How can a binder hold a helical surface where nonpolar side chains lie scattered among acids, bases and amides? Burying the nonpolar patches also pushes water away from their polar neighbours, which then need partners of their own. That is the problem on this target, a bacterial phasin domain-containing protein, and the binder is an antibody Fv. All structures and outcomes here are computed, and none has been tested by experiment.

Target: MYTEFFKTFSDQTEKNFEPYIKFNKLVTKNVEVLTELQLNAIRTYSDLGLAQMKAASEIKDVTSLTSFNSQQLGVLNKLSQQMMDDSKKLQNIAKEFKDDVEKLASENLKTVTPA

Starting design: VH: EVQLQQSGPELVKPGASVKMSCKASGYRFNLVEMHWVKQKPGQGLEWIGYIYIYDSSTKYNEKFKGKATLTSDKSSSTAYMELSSLTSEDSAVYYCARGKTMEYWGQGTLVTVSA VL: DIVMTQSPATLSVTPGDRVSLSCRASQSVLSFLHWYRQKSHESPRLLIKYVSTPASGIPSRFSGSGSGSDFTLSINSVEPEDVGVYYCQNTFNFPYTFGSGTKLEIK

Predicted complex (target, then binder):
Amino acid sequence: MYTEFFKTFSDQTEKNFEPYIKFNKLVTKNVEVLTELQLNAIRTYSDLGLAQMKAASEIKDVTSLTSFNSQQLGVLNKLSQQMMDDSKKLQNIAKEFKDDVEKLASENLKTVTPA
Amino acid sequence: EVQLQQSGPELVKPGASVKMSCKASGYRFNLVEMHWVKQKPGQGLEWIGYIYIYDSSTKYNEKFKGKATLTSDKSSSTAYMELSSLTSEDSAVYYCARGKTMEYWGQGTLVTVSA
Amino acid sequence: DIVMTQSPATLSVTPGDRVSLSCRASQSVLSFLHWYRQKSHESPRLLIKYVSTPASGIPSRFSGSGSGSDFTLSINSVEPEDVGVYYCQNTFNFPYTFGSGTKLEIK
């Protein structure tokens, strides 16, 4: 019966393309996380920089200088926290991607090389 | 689409502990922060802290240090929160929320502390 | 801790009205201010991030403005589905405090 042959052929073809589909999904998920990190970083560093530039341009007296210095301390603390977090997250995104690619490659070898 | 599924309601006695879960669907779950938020009945929202699932690093609201403990299981994409030494003040709905701007929220876990 | 104060506590409106909800921080949070809506018996939903950027899928009638310590969420034509409690949140410094909330209800 030709139905059984077509089913066997279809199953074999799907099995051969599955690794490429899994890899594309992996890449897509990692690009999404990386894009989110990059957009947040651009927003954060730009907002911190603009806030300090605006505050500096408004220094007119002792009161506004004191306000600028107080804001500068908050900005430095936020910047330090953000830089540490972003560096850690970038490293972890890269490591997770590498580990997942290695896992997918290992699964491929098991499929191709019967025990 | 990202979904966060929290564990079911808990009825517990004063002085006990409770551990609740937040399971995510999606590969990128462990590469972003998971926040926890408390809401007492008829009241507002209170930030408890977050855990970065990838390396289990945490940041707590000082108010909840010693009360809440955040842990995670990277392999199951699940974050956990344990509340210790329960009192009536701990009766609330507890939410998990993902991301720096908390884009995705779980459905909440109701904890009722009753003699 | 940065205290986020919202006003009014309750706002009763007619569908189609333009409304403004206020959020004030006890010290500057720069642009690290976000808005959420919580409908009855639901989880909060992000509306506006970083003062003025709408979240994905948020209707255009929602807009945010302000800077530093004074912020406003505007709804230019209230619909019945907008009933709920609105919260602002600070993410400039830890702890990430929420505001007291503004309850929006239909007359």

Numbering runs sequentially along each chain. Binder residues are marked heavy or light, and each variant is made from, and compared with, the best design so far.

## Variant 1

Heavy Arg98, in CDR-H3, forms a salt bridge with target Glu36. Is heavy Arg98Pro beneficial, detrimental or neutral?

Prediction: Detrimental. The model finds no convincing way to dock this variant. Proline removes the charge and constrains the backbone, and either could be responsible.

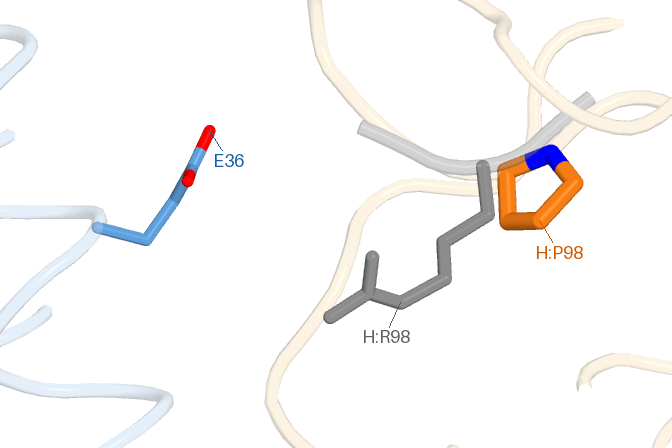
Heavy Arg98Pro beside target Glu36, with the old side chain gray, the new one orange and target residues blue. The close-ups each come from a single predicted structure, whose polar contacts are dashed; the text goes by what most predictions agree on, which may be fewer bonds.

## Variant 2

In CDR-H1, heavy Val32 has no lasting target contact; in CDR-H2, heavy Tyr54 rests against target Asn92 and Glu96. How would heavy Val32Tyr with Tyr54Ala change the interaction?

Prediction: It would strengthen it, and both replacements are kept. Heavy Tyr32 reaches target Val33 and hydrogen-bonds to Glu36, while heavy Ala54 still touches target Asn92. Heavy Asn30 also gains a hydrogen bond to target Glu96. Tyrosine plausibly suits this mixed patch, though neither replacement is tested alone.

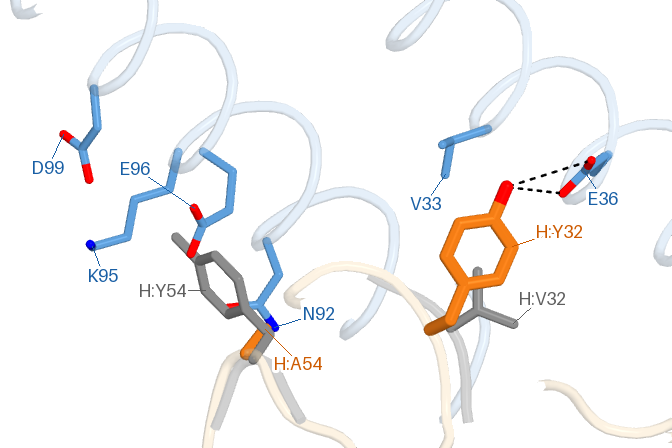
Heavy Val32Tyr and Tyr54Ala near target Val33, Glu36, Asn92 and Glu96.

## Variant 3

Light Leu30, in CDR-L1, touches target Ala51, and light Thr91, in CDR-L3, makes a backbone hydrogen bond with target Lys78. Do light Leu30Phe and Thr91Val give a better binder?

Prediction: Yes, and both are carried forward. Light Phe30 spans target Leu48, Ala51, Gln71 and Val75, while light Val91 only grazes target Lys78. The ring may fill this largely nonpolar patch more fully, but the gain belongs to the pair.

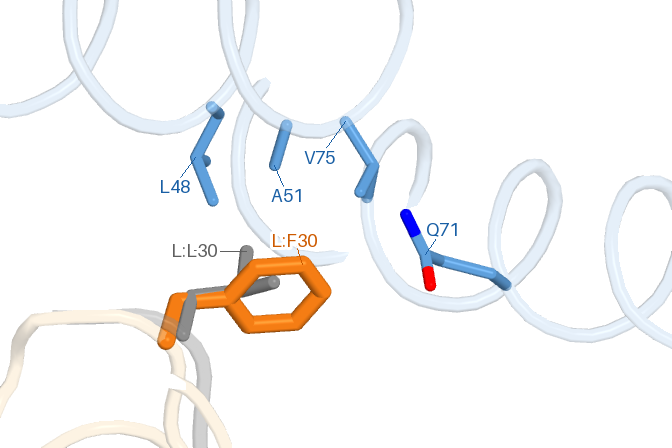
Light Leu30Phe among target Leu48, Ala51, Gln71 and Val75.

## Variant 4

In CDR-H1, heavy Leu31 lies against target Val33, Ile93 and Glu96, and heavy Glu33 pairs with target Lys89, close to the like-charged Asp85. Which label fits heavy Leu31Met with Glu33Leu: beneficial, detrimental or neutral?

Prediction: Strongly detrimental. Heavy Met31 misses target Val33, heavy Leu33 finds no stable partner, and heavy Tyr32 loses packing. The missing salt bridge is a likely contributor.

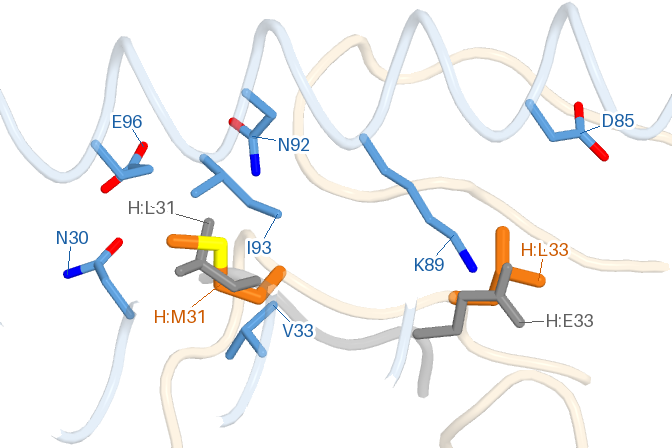
Heavy Leu31Met and Glu33Leu near target Val33, Asp85, Lys89, Ile93 and Glu96.

## Variant 5

Heavy Gly26 has no regular contact, while its CDR-H1 neighbour Arg28 touches target Lys29, hydrogen-bonds to target Asn30 and pairs with Asp100. What would heavy Gly26His with Arg28Lys do to the interaction?

Prediction: Probably little, so neither is kept. Heavy His26 stays unengaged. Heavy Lys28 bridges target Glu96 and Asp100, but heavy Lys74 loses its bridge to that same glutamate, suggesting an even trade.

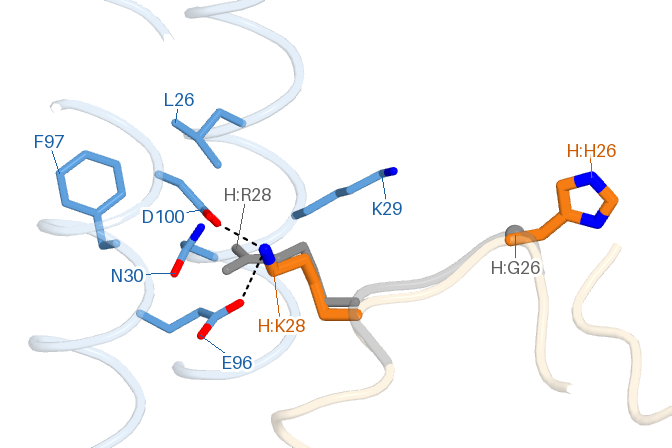
Heavy Gly26His and Arg28Lys near target Lys29, Asn30, Glu96 and Asp100.

## Variant 6

Heavy Leu31 covers target Val33, Ile93 and Glu96; light Phe30 covers target Leu48, Ala51, Gln71 and Val75. Is the variant with heavy Leu31Phe and light Phe30Gly a better binder?

Prediction: No, it is far poorer. Heavy Phe31 adds target Asn92, but light Gly30 leaves its patch bare, the binder shifts and heavy Tyr32 loses packing. Removing the light-chain ring probably costs much, although the larger heavy residue may also matter.

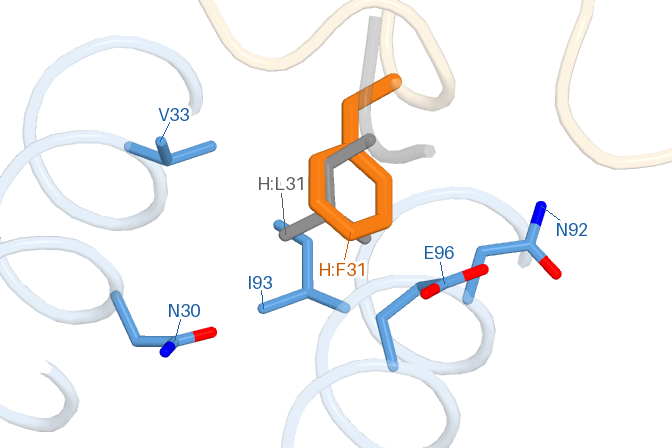
Heavy Leu31Phe near target Val33, Asn92, Ile93 and Glu96.

## Variant 7

Heavy Arg98 now only brushes target Glu36. Light Phe92, in CDR-L3, lies against target Lys78 and makes a backbone hydrogen bond with it. Are heavy Arg98Thr and light Phe92Leu together beneficial, detrimental or neutral?

Prediction: Strongly detrimental. Heavy Thr98 makes no lasting contact, light Leu92 keeps both interactions, and the binder moves. These small local changes do not explain so large a loss; either original residue might support its loop's shape.

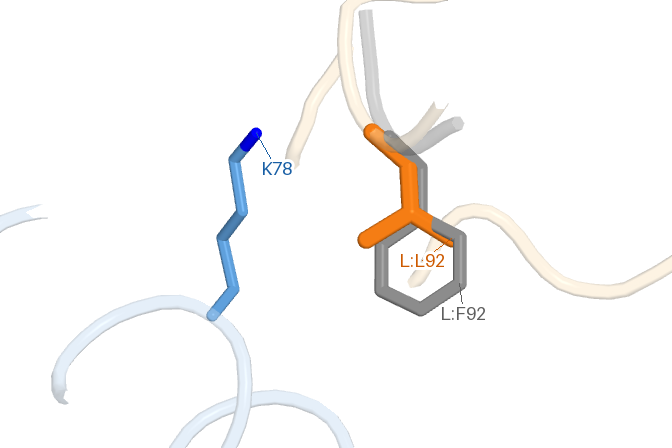
Light Phe92Leu beside target Lys78, with the old binder laid onto the new pose.

## Variant 8

Heavy Leu31 sits on target Val33, Ile93 and Glu96, and heavy Glu33 pairs with target Lys89. How would heavy Leu31Phe with Glu33Leu affect the interaction?

Prediction: It would greatly weaken it. Heavy Phe31 keeps leucine's partners, but heavy Leu33 is again unengaged. Sharing Glu33Leu with variant 4 points toward the lost acid, without clearing phenylalanine.

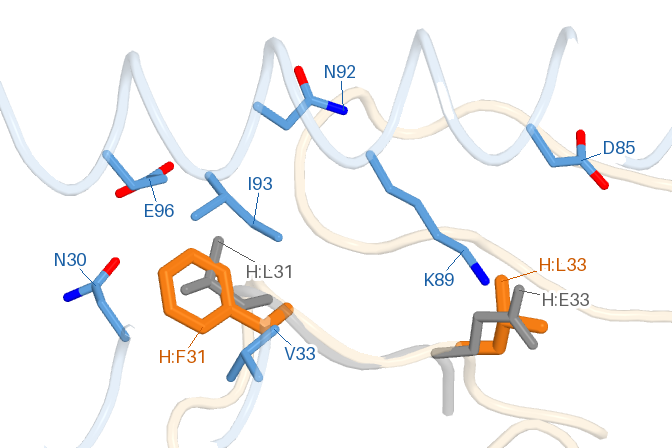
Heavy Leu31Phe and Glu33Leu near target Val33, Asp85, Lys89, Ile93 and Glu96.

## Variant 9

Heavy Tyr27, in CDR-H1, no longer holds the target, while light Ser31, in CDR-L1, hydrogen-bonds to target Asp47. Do heavy Tyr27Trp and light Ser31Ile make a better binder?

Prediction: No, a poorer one. Heavy Trp27 skims target Glu36, and light Ile31 meets target Leu48, Ala51 and Gln52. The binder repositions, and heavy Arg28 loses its partners. The new packing apparently cannot repay these losses and the missing serine hydrogen bond.

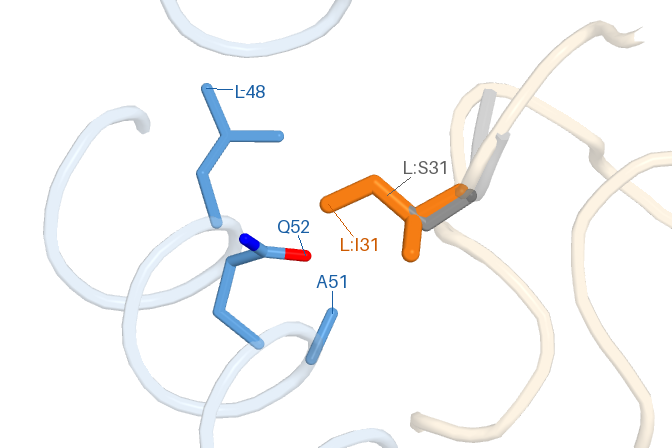
Light Ser31Ile near target Leu48, Ala51 and Gln52, with the old binder overlaid on the new pose.

## Variant 10

Heavy Lys100, in CDR-H3, pairs with target Asp85 but sits near the positive Lys89. Is heavy Lys100Gly beneficial, detrimental or neutral?

Prediction: Detrimental. Glycine makes no stable contact, and heavy Glu33 loses its packing against target Lys89. The lost salt bridge, or a looser loop, seems to outweigh any relief from repulsion.

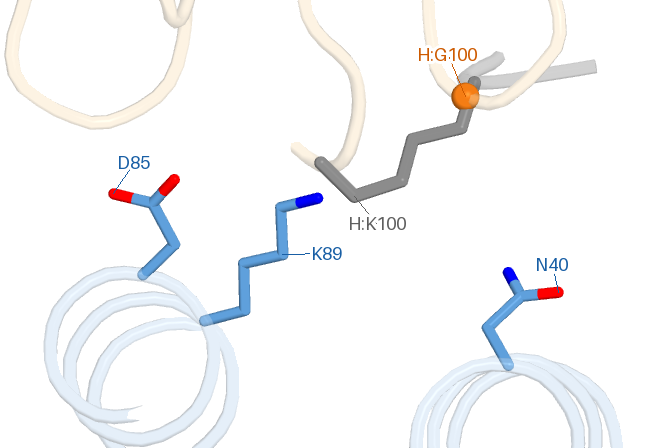
Heavy Lys100Gly near target Asn40, Asp85 and Lys89.

## Variant 11

Heavy Arg28 contacts target Lys29, Asn30 and Asp100, the last through a salt bridge. How would heavy Arg28Leu alter the interaction?

Prediction: It would strengthen it, and leucine is kept. It nestles against target Lys29 and Asn30 with no salt bridge. Nonpolar packing, without a positive charge beside the target's lysine, may be worth more than the ion pair.

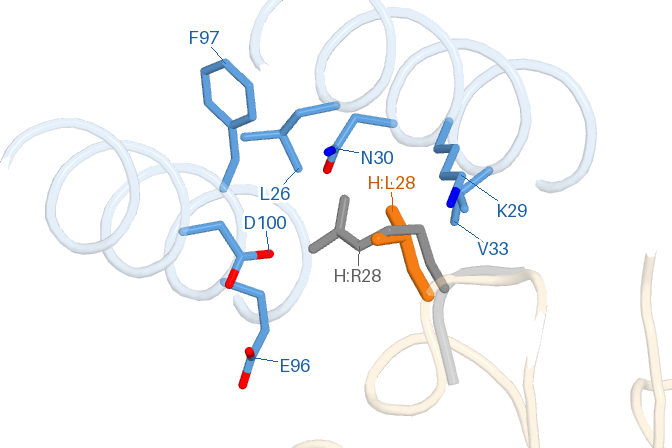
Heavy Arg28Leu near target Leu26, Lys29, Asn30 and Asp100.

## Variant 12

Heavy Glu33 both leans on and pairs with target Lys89. Is the heavy Glu33Gln variant a better binder?

Prediction: No, it is much poorer. Glutamine holds no target residue, and heavy Asp55 loses contacts with target Lys88 and Asn92. Since the size hardly changes, the negative charge appears essential, consistent with both Glu33Leu variants.

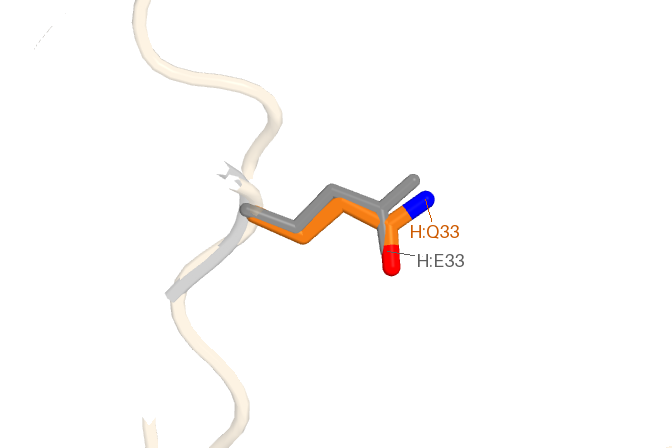
Heavy Glu33Gln, with the old binder overlaid on the new pose and no target residue near enough to draw.

## Variant 13

Heavy Tyr52, in CDR-H2, lies against target Lys89 and Asn92. Would you call heavy Tyr52Asp beneficial, detrimental or neutral?

Prediction: Strongly detrimental. Aspartate scarcely reaches target Lys89, and the binder shifts, pulling heavy Leu28 from its partners. A short acid presumably cannot replace the ring's broad surface, even beside a lysine.

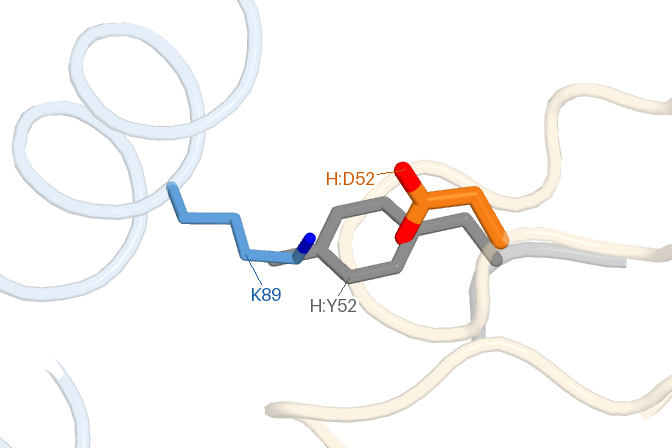
Heavy Tyr52Asp beside target Lys89, with the old binder laid onto the new pose.

## Variant 14

Light Tyr50, in CDR-L2, hydrogen-bonds to target Asn40 and rests on Arg43. How would light Tyr50Asn change the interaction?

Prediction: It likely would not, so tyrosine stays. Asparagine still touches target Arg43 and makes a backbone hydrogen bond with it, perhaps compensating for the one lost.

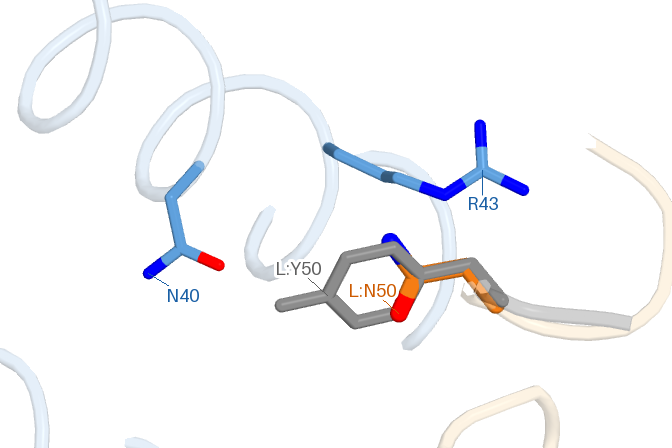
Light Tyr50Asn beside target Asn40 and Arg43.

## Variant 15

Heavy Asn30, in CDR-H1, touches and hydrogen-bonds to target Glu96. Does heavy Asn30Gly give a better binder?

Prediction: No, a poorer one. Glycine loses both contacts, and heavy Asp55 loses its hydrogen bond to target Asn92. The amide probably helps secure the loop against the target's acid.

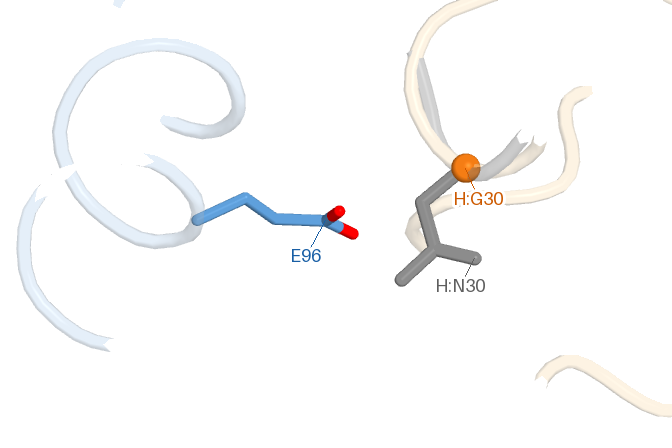
Heavy Asn30Gly beside target Glu96.

## Variant 16

Light Phe30 covers target Leu48, Ala51, Gln71 and Val75, and light Phe92 holds target Lys78. Are light Phe30Tyr and Phe92Ile together beneficial, detrimental or neutral?

Prediction: Strongly detrimental. Light Tyr30 touches target Gln71, Gly74 and Val75 but leaves Leu48 and Ala51, and the binder shifts. Light Ile92 retains the contacts with target Lys78. The hydroxyl may suit the nonpolar patch badly, though variant 7 also lost the ring of light Phe92.

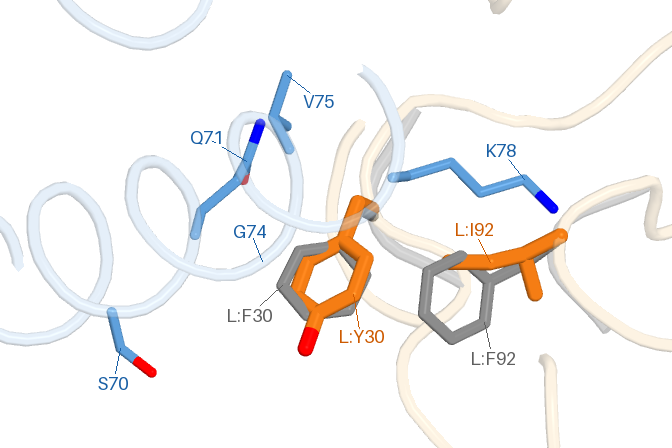
Light Phe30Tyr and Phe92Ile near target Gln71, Gly74, Val75 and Lys78, with the old binder overlaid on the new pose.

## What this target wants

The best design overall is variant 11, carrying heavy Arg28Leu, Val32Tyr and Tyr54Ala with light Leu30Phe and Thr91Val. Its modelled interface is confident, and it is predicted to bind far better than the starting design.

Final design: VH: EVQLQQSGPELVKPGASVKMSCKASGYLFNLYEMHWVKQKPGQGLEWIGYIYIADSSTKYNEKFKGKATLTSDKSSSTAYMELSSLTSEDSAVYYCARGKTMEYWGQGTLVTVSA VL: DIVMTQSPATLSVTPGDRVSLSCRASQSVFSFLHWYRQKSHESPRLLIKYVSTPASGIPSRFSGSGSGSDFTLSINSVEPEDVGVYYCQNVFNFPYTFGSGTKLEIK

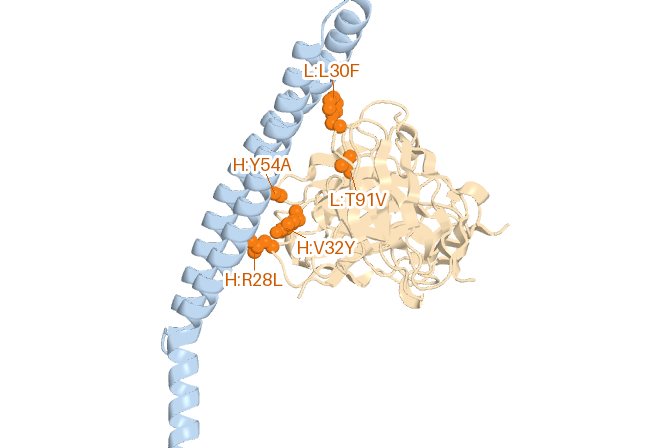
The final complex, with the target pale blue, the binder pale orange and side chains that differ from the start as orange spheres.

On the heavy chain, single replacements give the clearest guidance. The predictions favor an acid at 33 and an aromatic ring at 52, both facing target Lys89, an amide at 30 for target Glu96, and leucine at 28 against target Lys29. They also favor keeping heavy Arg98 and Lys100, although neither forms a salt bridge in the final model.

Paired replacements, with less certainty, favor heavy Leu31 and Tyr32 around target Val33, light Phe30 over target Leu48, Ala51 and Val75, light Ser31 for target Asp47, and light Phe92 against target Lys78. Light position 50 accepts tyrosine or asparagine.

The predictions argue against neutralizing heavy Glu33, putting proline at heavy 98, or cutting contacting side chains down to glycine. They favor nonpolar bulk where it has a surface to rest on, provided the key polar pairings survive.